Nanobody recognition of cilia- and flagella-associated protein 43

This site on cilia- and flagella-associated protein 43 poses a problem of mixed chemistry. Built mostly from loops, it places leucines, prolines and a phenylalanine beside charged and polar groups. A binder must cover the nonpolar surface while compensating the polar groups for any water they lose. All structures and binding effects described here are computational predictions, with no experimental measurement behind them.

Target sequence: MATNVPGEVVAFSDRRLKPIIYIYSFPSLTRKIKLKGDILLDYNLLCFSYCGTYLASYSSLPEFELALWNWEANVILCKKSNPGMDVSQMTFNPMNWRQMCLSSPSAVSVWTIERSNQEHHFRISRKMIYILCFTQLCTAGLRQATCTLGVRRVIF

Starting nanobody: DVQLVESGGGSVQAGGSLRLSCAASGRDFSLYIAAWFRQAPGKEREFVVAIRVPGGLTSYADSVKGRFTISVDNAKDTVYLQMNSLKPEDTAVYYCAAAVYYYDTGRRYSYWGLGTQVTVSS

In silico complex, binder last:
Amino acid sequence: MATNVPGEVVAFSDRRLKPIIYIYSFPSLTRKIKLKGDILLDYNLLCFSYCGTYLASYSSLPEFELALWNWEANVILCKKSNPGMDVSQMTFNPMNWRQMCLSSPSAVSVWTIERSNQEHHFRISRKMIYILCFTQLCTAGLRQATCTLGVRRVIF
Amino acid sequence: DVQLVESGGGSVQAGGSLRLSCAASGRDFSLYIAAWFRQAPGKEREFVVAIRVPGGLTSYADSVKGRFTISVDNAKDTVYLQMNSLKPEDTAVYYCAAAVYYYDTGRRYSYWGLGTQVTVSS
């Protein structure tokens, strides 16, 4: 029973308008919490931070919204909407939950989660544009935080 | 890559109808989400309608509800917007947007069309 959230929970969204993210304990399948966001159609991507405290969600159409949750508190810490942002994969830096790697067909970007006056916000800290190929964001289980896309490696 | 090509724009009198088409082309994909946006001169791009292709769930902007209908022909990878009872305030460039699913990778990507002009005269 290996899960990303100290081995004990799973997250998924339902298939209705204004979908809800459900988090269940595993393997008991007891519902722990419902996360109600403001997106219309679908959470395309969900991932937990390696520490298990944070959940990232991405919705493409129509909002193009990246959101960071403290899921046990049922709180969105920050959101970023960027029409035209095309995210195919996302992951947290395994050594630092305040960094994320997002990939698209044409680029990889490193995003930093900053805190100011008890508010959080996303900031793009690095962007690398690749020659067109289909890219795959891999989280390596390395001690050094790395992101490998296609024939390139991005070091946080 | 998937390409989206809009067609069917043009000029009509208020109260008239137009049907927009958006043809998606590419290799080994399926449409997952389709949407229409519009942008009038000097305004921000605004949401018109979206459909979640599996399951057929739709959402319309209040300003077009009851007048506009989205549909998808999955066999042709084509998205339609039927626009009835058109008003001068519907004048805009209309953009098709789609999220697609690639069979070979299992990944989802979003694409925009180049837009088609709709002009409604009073």

Residues are numbered sequentially along each chain, not by an antibody scheme. Initially, the binder's I33, A50, S59 and A97 join its framework residues F37, F47 and W112 in covering target L40, L41, L61, P62 and F64. Binder Y32, R52 and R108 converge on target D42, while another stretch of CDR3 reaches target D86 and P105. Each mutant is made from the incumbent, the best design so far, and every mutation is in the binder.

1. Y32R replaces a CDR1 tyrosine that rests against target D42 and hydrogen-bonds to it. The mutation is predicted to be harmless but brings no gain, so the starting design remains the incumbent. The arginine finds no lasting partner, which suggests that the tyrosine's contact is dispensable and that a nearby opposite charge does not guarantee a salt bridge.

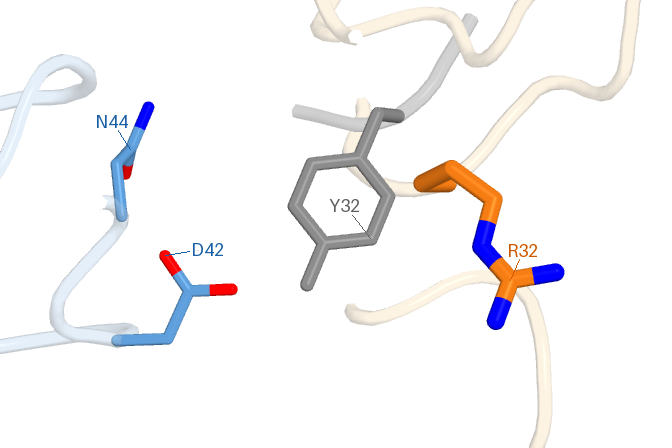
Y32R near target D42 and N44, with the old side chain gray, the new one orange and target residues blue. The close-ups each come from a single predicted structure, whose polar contacts are dashed; some don't hold up in repeat predictions, and the text doesn't count them.

2. R52I+L57W+R107A+S110K alters CDR2 and CDR3. Binder R52 pairs with target D42, bonds to the L41 backbone and lies against R15; binder L57 covers target R16 and L17. Binder R107 hydrogen-bonds to target Q89, as the S110 backbone does to target D86. The mutant is predicted to bind worse. It cannot be placed reliably, leaving the cause unresolved.

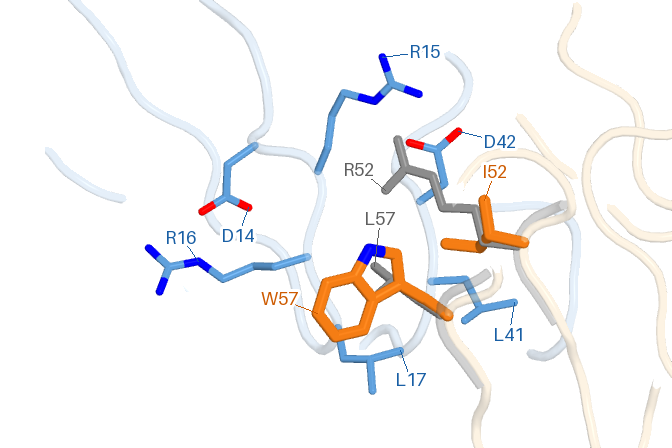
R52I+L57W laid onto the incumbent's pose, near target R15, R16, L17, L41 and D42.

3. R107G+Y109V+S110Q changes the CDR3 residues that meet target Q89, S88 and P105, and D86, respectively. The combination is predicted to be harmful. No dependable pose emerges; lost side-chain surface and added flexibility from glycine are both possible costs.

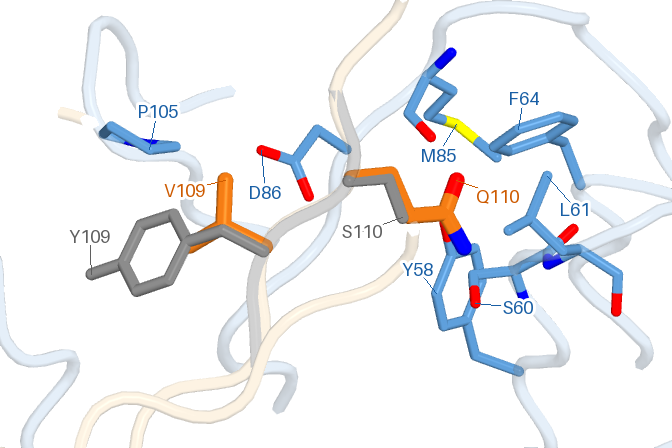
Y109V+S110Q laid onto the incumbent's pose, near target F64, D86 and P105.

4. Y32P+Y102F+S110P replaces the binder's partners for target D42 and D86 at positions 32 and 110, along with Y102, which has no persistent contact. Predicted binding is far worse, and the pose is uncertain. Proline restricts the backbone and lacks an amide hydrogen, so either proline could disturb its loop.

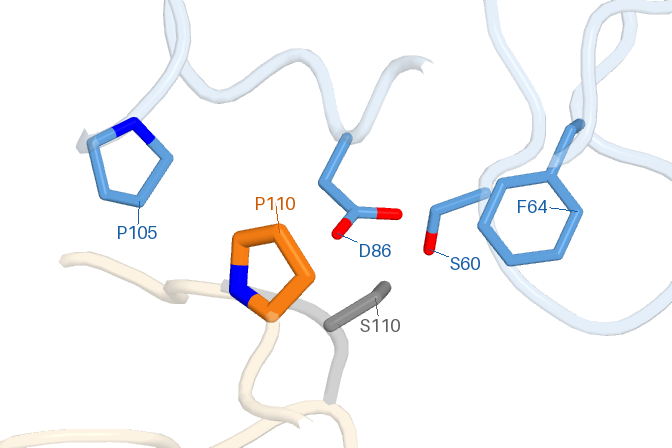
S110P beside target S60, F64, D86 and P105.

5. R107Y+R108W+Y109D+S110T rewrites the CDR3 segment facing target Q89, D42, S88, P105 and D86. It is predicted to be very harmful, with no trustworthy placement. Removing the salt bridge from binder R108 to target D42 may matter, as may introducing an acid near target D86.

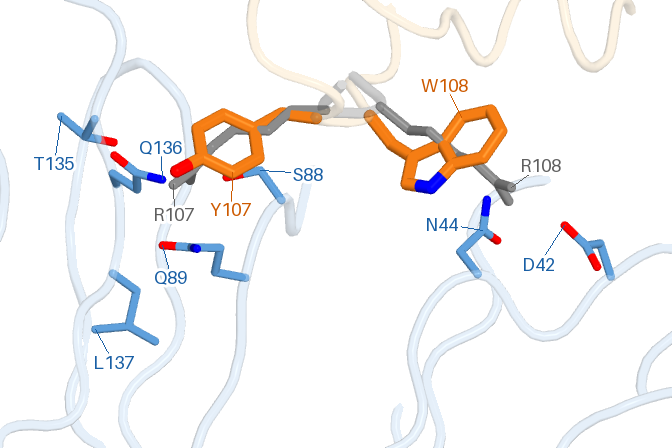
R107Y+R108W laid onto the incumbent's pose, near target D42, N44, S88 and Q89.

6. T58R+R108L+Y109L changes a CDR2 threonine that grazes target L17, an arginine paired with target D42 and the tyrosine on target S88 and P105. This mutant is predicted to bind much worse. Its contacts are unresolved, though leucine's inability to form a salt bridge is a plausible contributor.

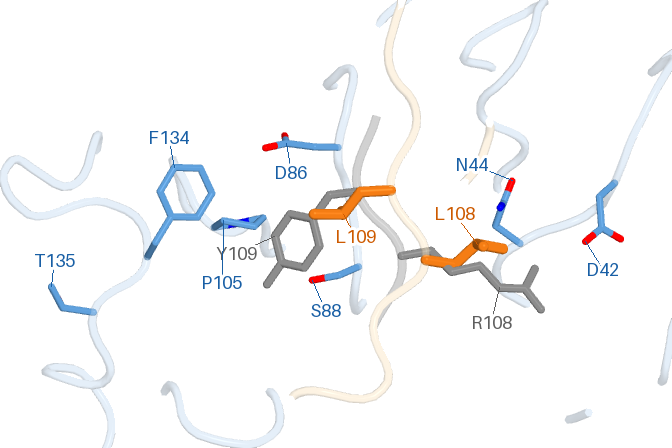
R108L+Y109L beside target D42, N44, S88 and P105.

7. Y109F removes only the hydroxyl from the ring lying against target S88 and P105. The mutation is predicted to be harmful. A polar group may be useful here, but the tyrosine shows no hydrogen bond to the target and the mutant has no reliable pose, so the contacts do not explain the loss.

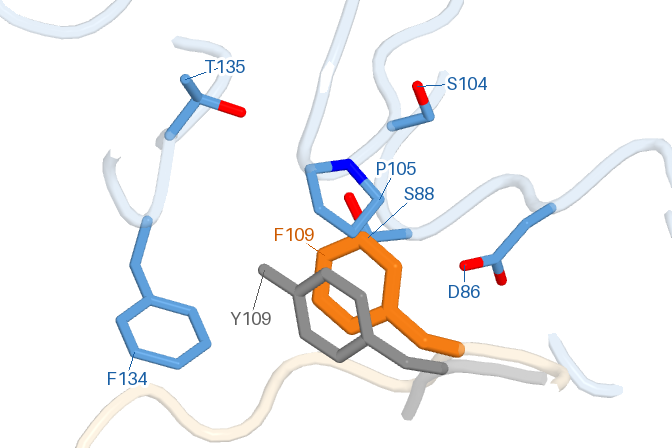
Y109F laid onto the incumbent's pose, near target D86, S88 and P105.

8. Y32W+I33F+S110T enlarges the residues facing target D42, the leucines L41 and L61, and D86. The set is predicted to be strongly harmful. Crowding around CDR1 is conceivable, but without a credible pose no single mutation can be blamed.

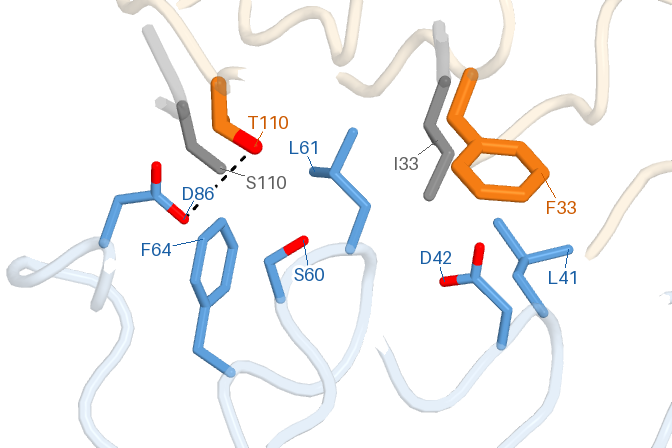
I33F+S110T beside target L41, D42, L61 and D86.

9. I33E+R52K+L57A puts an acid in place of the isoleucine on target L41 and L61, exchanges an arginine paired with target D42, and trims the leucine on target R16 and L17. The mutant is predicted to bind far worse. Its geometry is undetermined; one possible cause is repulsion between the new glutamate and target D42.

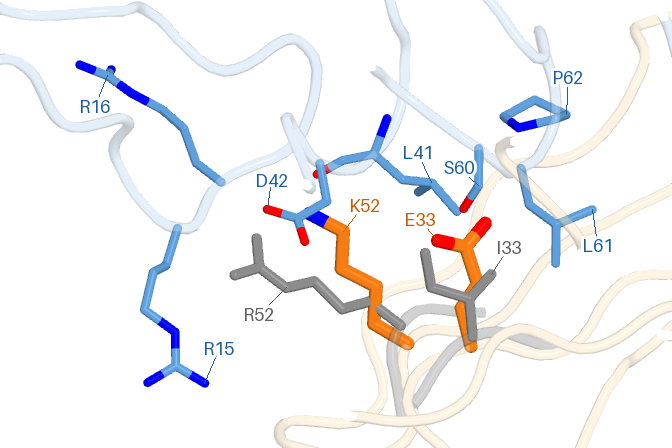
I33E+R52K laid onto the incumbent's pose, near target R15, L41, D42 and L61.

10. F29I+R108K+S110D changes a CDR1 phenylalanine with no stable contact and the CDR3 partners of target D42 and D86. Binding is predicted to be worse, and no convincing pose results. Lysine keeps the positive charge but may lack arginine's reach, while the new aspartate may repel target D86.

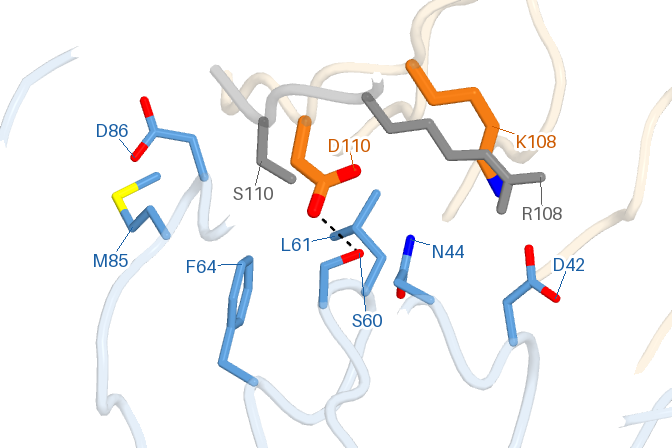
R108K+S110D beside target D42, N44, F64 and D86.

11. R108A reduces the CDR3 arginine that pairs with target D42 to a methyl side chain. This alone is predicted to be very harmful. Although the mutant cannot be placed with confidence, the single change suggests that R108 is an anchor, consistent with the losses in earlier mutants that replace it.

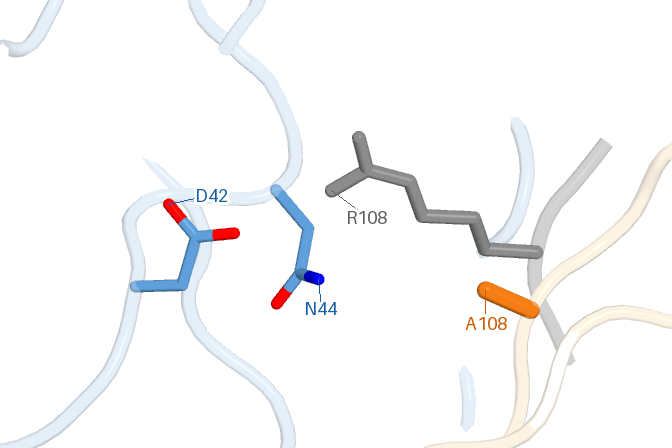
R108A beside target D42 and N44.

12. I33K+R52Q+L57G changes the isoleucine on target L41 and L61, the arginine between target D42 and R15, and the leucine on target R16 and L17. The mutant is predicted to bind better and becomes the incumbent. Binder K33 keeps the leucine contacts, forms a salt bridge with target D42, and hydrogen-bonds to target S60 and the L61 backbone. Binder Q52 and G57 only brush the surface, and A50 gains target P62; binder Y32 loses target D42, and Y109 loses target S88. Lysine probably suits this spot because its hydrocarbon stem serves the leucines while its charged tip serves the acid. Removing a positive charge beside target R15 may also help.

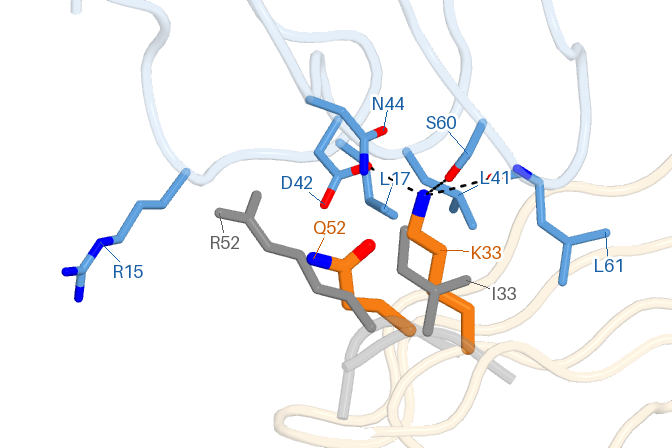
I33K+R52Q beside target R15, L41, D42, S60 and L61.

13. A35S adds a hydroxyl to a CDR1 alanine touching target L61. It is predicted to be harmless, with no clear benefit, and is not retained. Serine keeps that contact, and binder Q52 now lies against target L41 and bonds to its backbone. Either small side chain seems to fit.

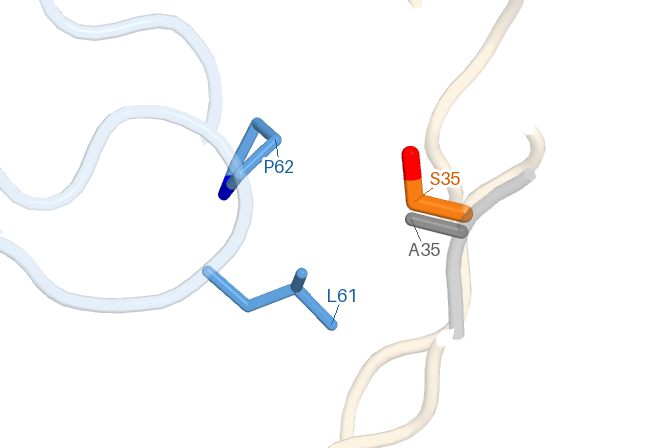
A35S beside target L61 and P62.

14. G56S+A99E+Y109H+S110V changes a noncontacting CDR2 glycine and three CDR3 residues. Binder A99 touches target L61, Y109 touches target P105, and S110 meets target F64 while bonding to D86 through both backbone and side chain. The combination is predicted to be helpful and is carried forward. Binder E99 hydrogen-bonds to target N44 and S60, despite the nearby negative charge of D86. Binder V110 lies against target F64 and D86 and preserves the backbone bond, H109 stays on target P105, and S56 remains uninvolved. Elsewhere, binder Y32 regains target D42, K33 bonds to that residue's backbone, and A35 leaves target L61. The new polar bonds and valine's nonpolar surface may both contribute, but their effects cannot be separated.

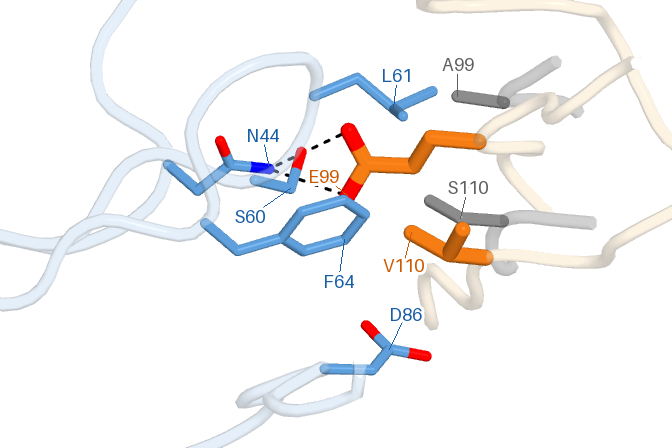
A99E+S110V beside target N44, S60, L61, F64 and D86.

15. Y32N substitutes a small amide for the tyrosine that again touches and hydrogen-bonds to target D42. The mutant is predicted to bind better and takes over as incumbent. Binder N32 bonds to target R15 instead, while binder K33 now presses against target D42 and E99 lies near that acid's like charge. With D42 already served by the binder's lysine and arginine, position 32 may be more useful as a neutral partner for target R15.

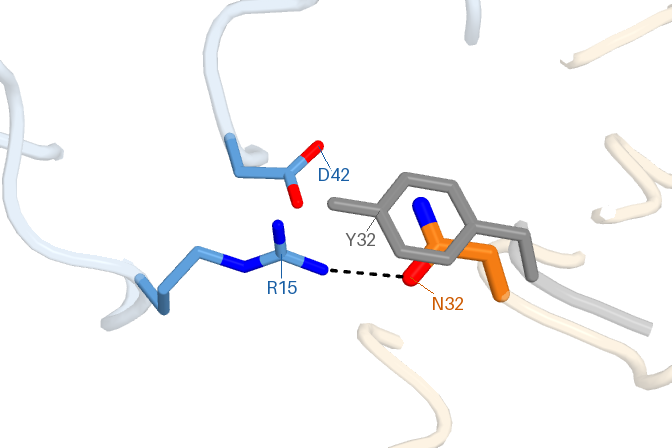
Y32N beside target R15 and D42.

16. A97F+R108W+H109R+V110K changes the alanine on target L61, the arginine on target D42 and N44, the histidine on target D86 and P105, and the valine on target L61, F64 and D86. The set is predicted to be harmful and is dropped. The pose shifts: binder F97 meets target L41, W108 meets target R15, K110 pairs with target D42, and R109 has no regular partner. Binder K33 moves from target L41 toward R16 and L17. The new salt bridge apparently cannot compensate for the disrupted network.

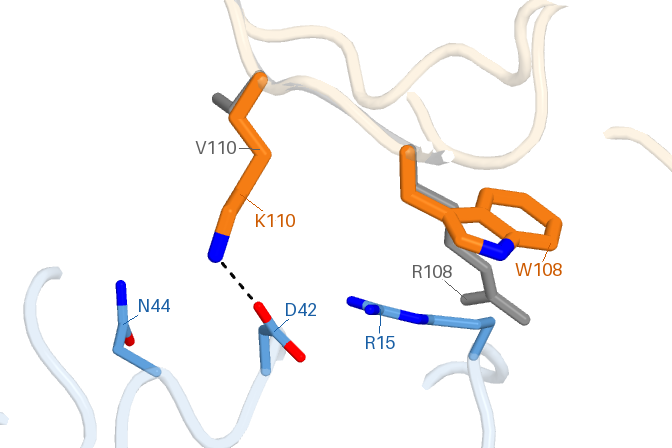
R108W+V110K near target R15, D42 and N44, with the old binder laid onto the new pose.

17. T58A shortens the CDR2 threonine that only skims target L17. Predicted binding is essentially unchanged, and the incumbent stays. Alanine makes the same marginal contact, suggesting that threonine's hydroxyl contributes little to recognition.

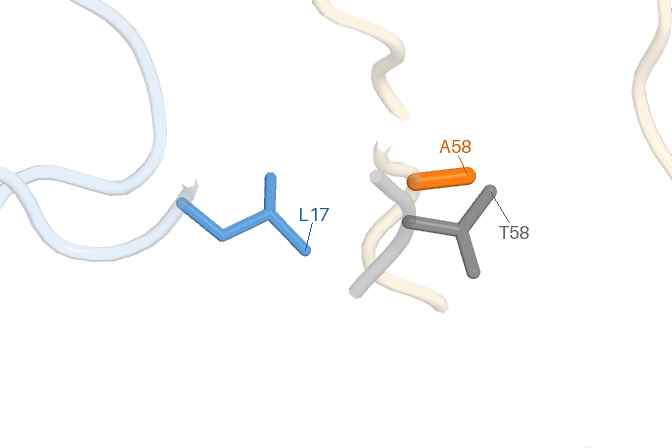
T58A beside target L17.

18. V100I lengthens a CDR3 side chain that has no sustained contact with the target. The mutation is predicted to be harmless, without advantage, and is not kept. Isoleucine likewise finds no partner, which probably accounts for the indifference.

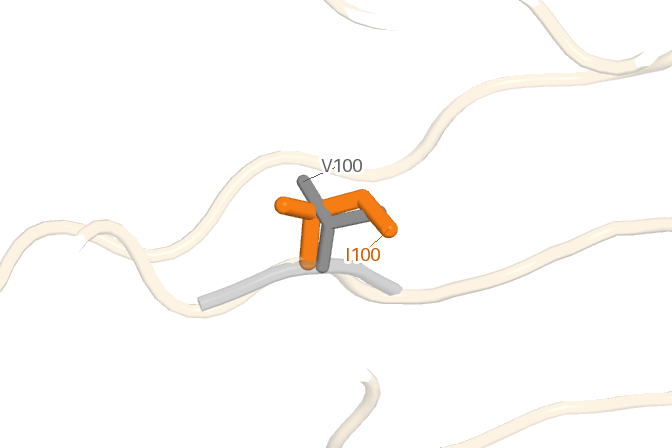
V100I, with no target residue close enough to be drawn.

The best design overall is mutant 15, which carries Y32N+I33K+R52Q+G56S+L57G+A99E+Y109H+S110V. It is predicted to bind far better than the starting nanobody, and its interface is modelled with confidence.

Final sequence: DVQLVESGGGSVQAGGSLRLSCAASGRDFSLNKAAWFRQAPGKEREFVVAIQVPGSGTSYADSVKGRFTISVDNAKDTVYLQMNSLKPEDTAVYYCAAEVYYYDTGRRHVYWGLGTQVTVSS

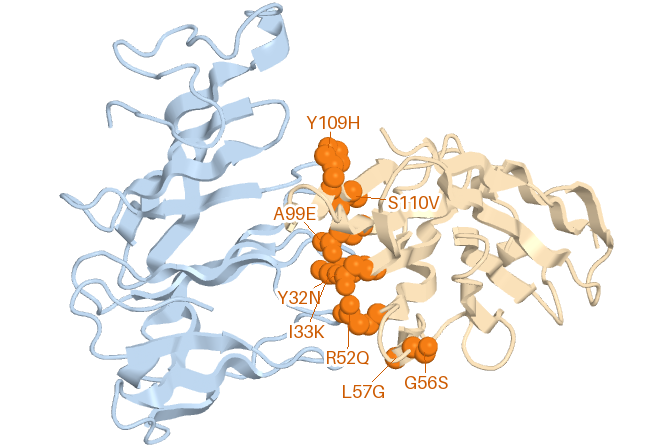
The final complex, with the target pale blue, the binder pale orange and side chains that differ from the start as orange spheres.

The predictions favor a binder that surrounds target D42 with well-placed positive charge while covering the neighboring leucines. Arginine at binder position 108 has the most direct support. Lysine at 33 supplies both charge and nonpolar contact, although it is tested only alongside other mutations. Neutral amides are favored nearby: in the final model, binder N32 bonds to target R15 and binder Q52 to target D42. Glutamate at binder position 99 extends the network to target N44 and S60.

Around this polar center, the favored design keeps its framework aromatics F37, F47 and W112, which are never varied, against target L40, L61, P62 and F64. It has a polar ring at position 109 against target P105, and a compact side chain at 110 against target F64, with the backbone free to bond to target D86. Binder positions 35, 58 and 100 tolerate the modest changes tried.

The predictions argue against replacing binder R108 or putting phenylalanine at 109. More tentatively, since the evidence comes from combined mutations, they disfavor an acid or bulky ring at 33, proline at 32 or 110, and a charged side chain at 110.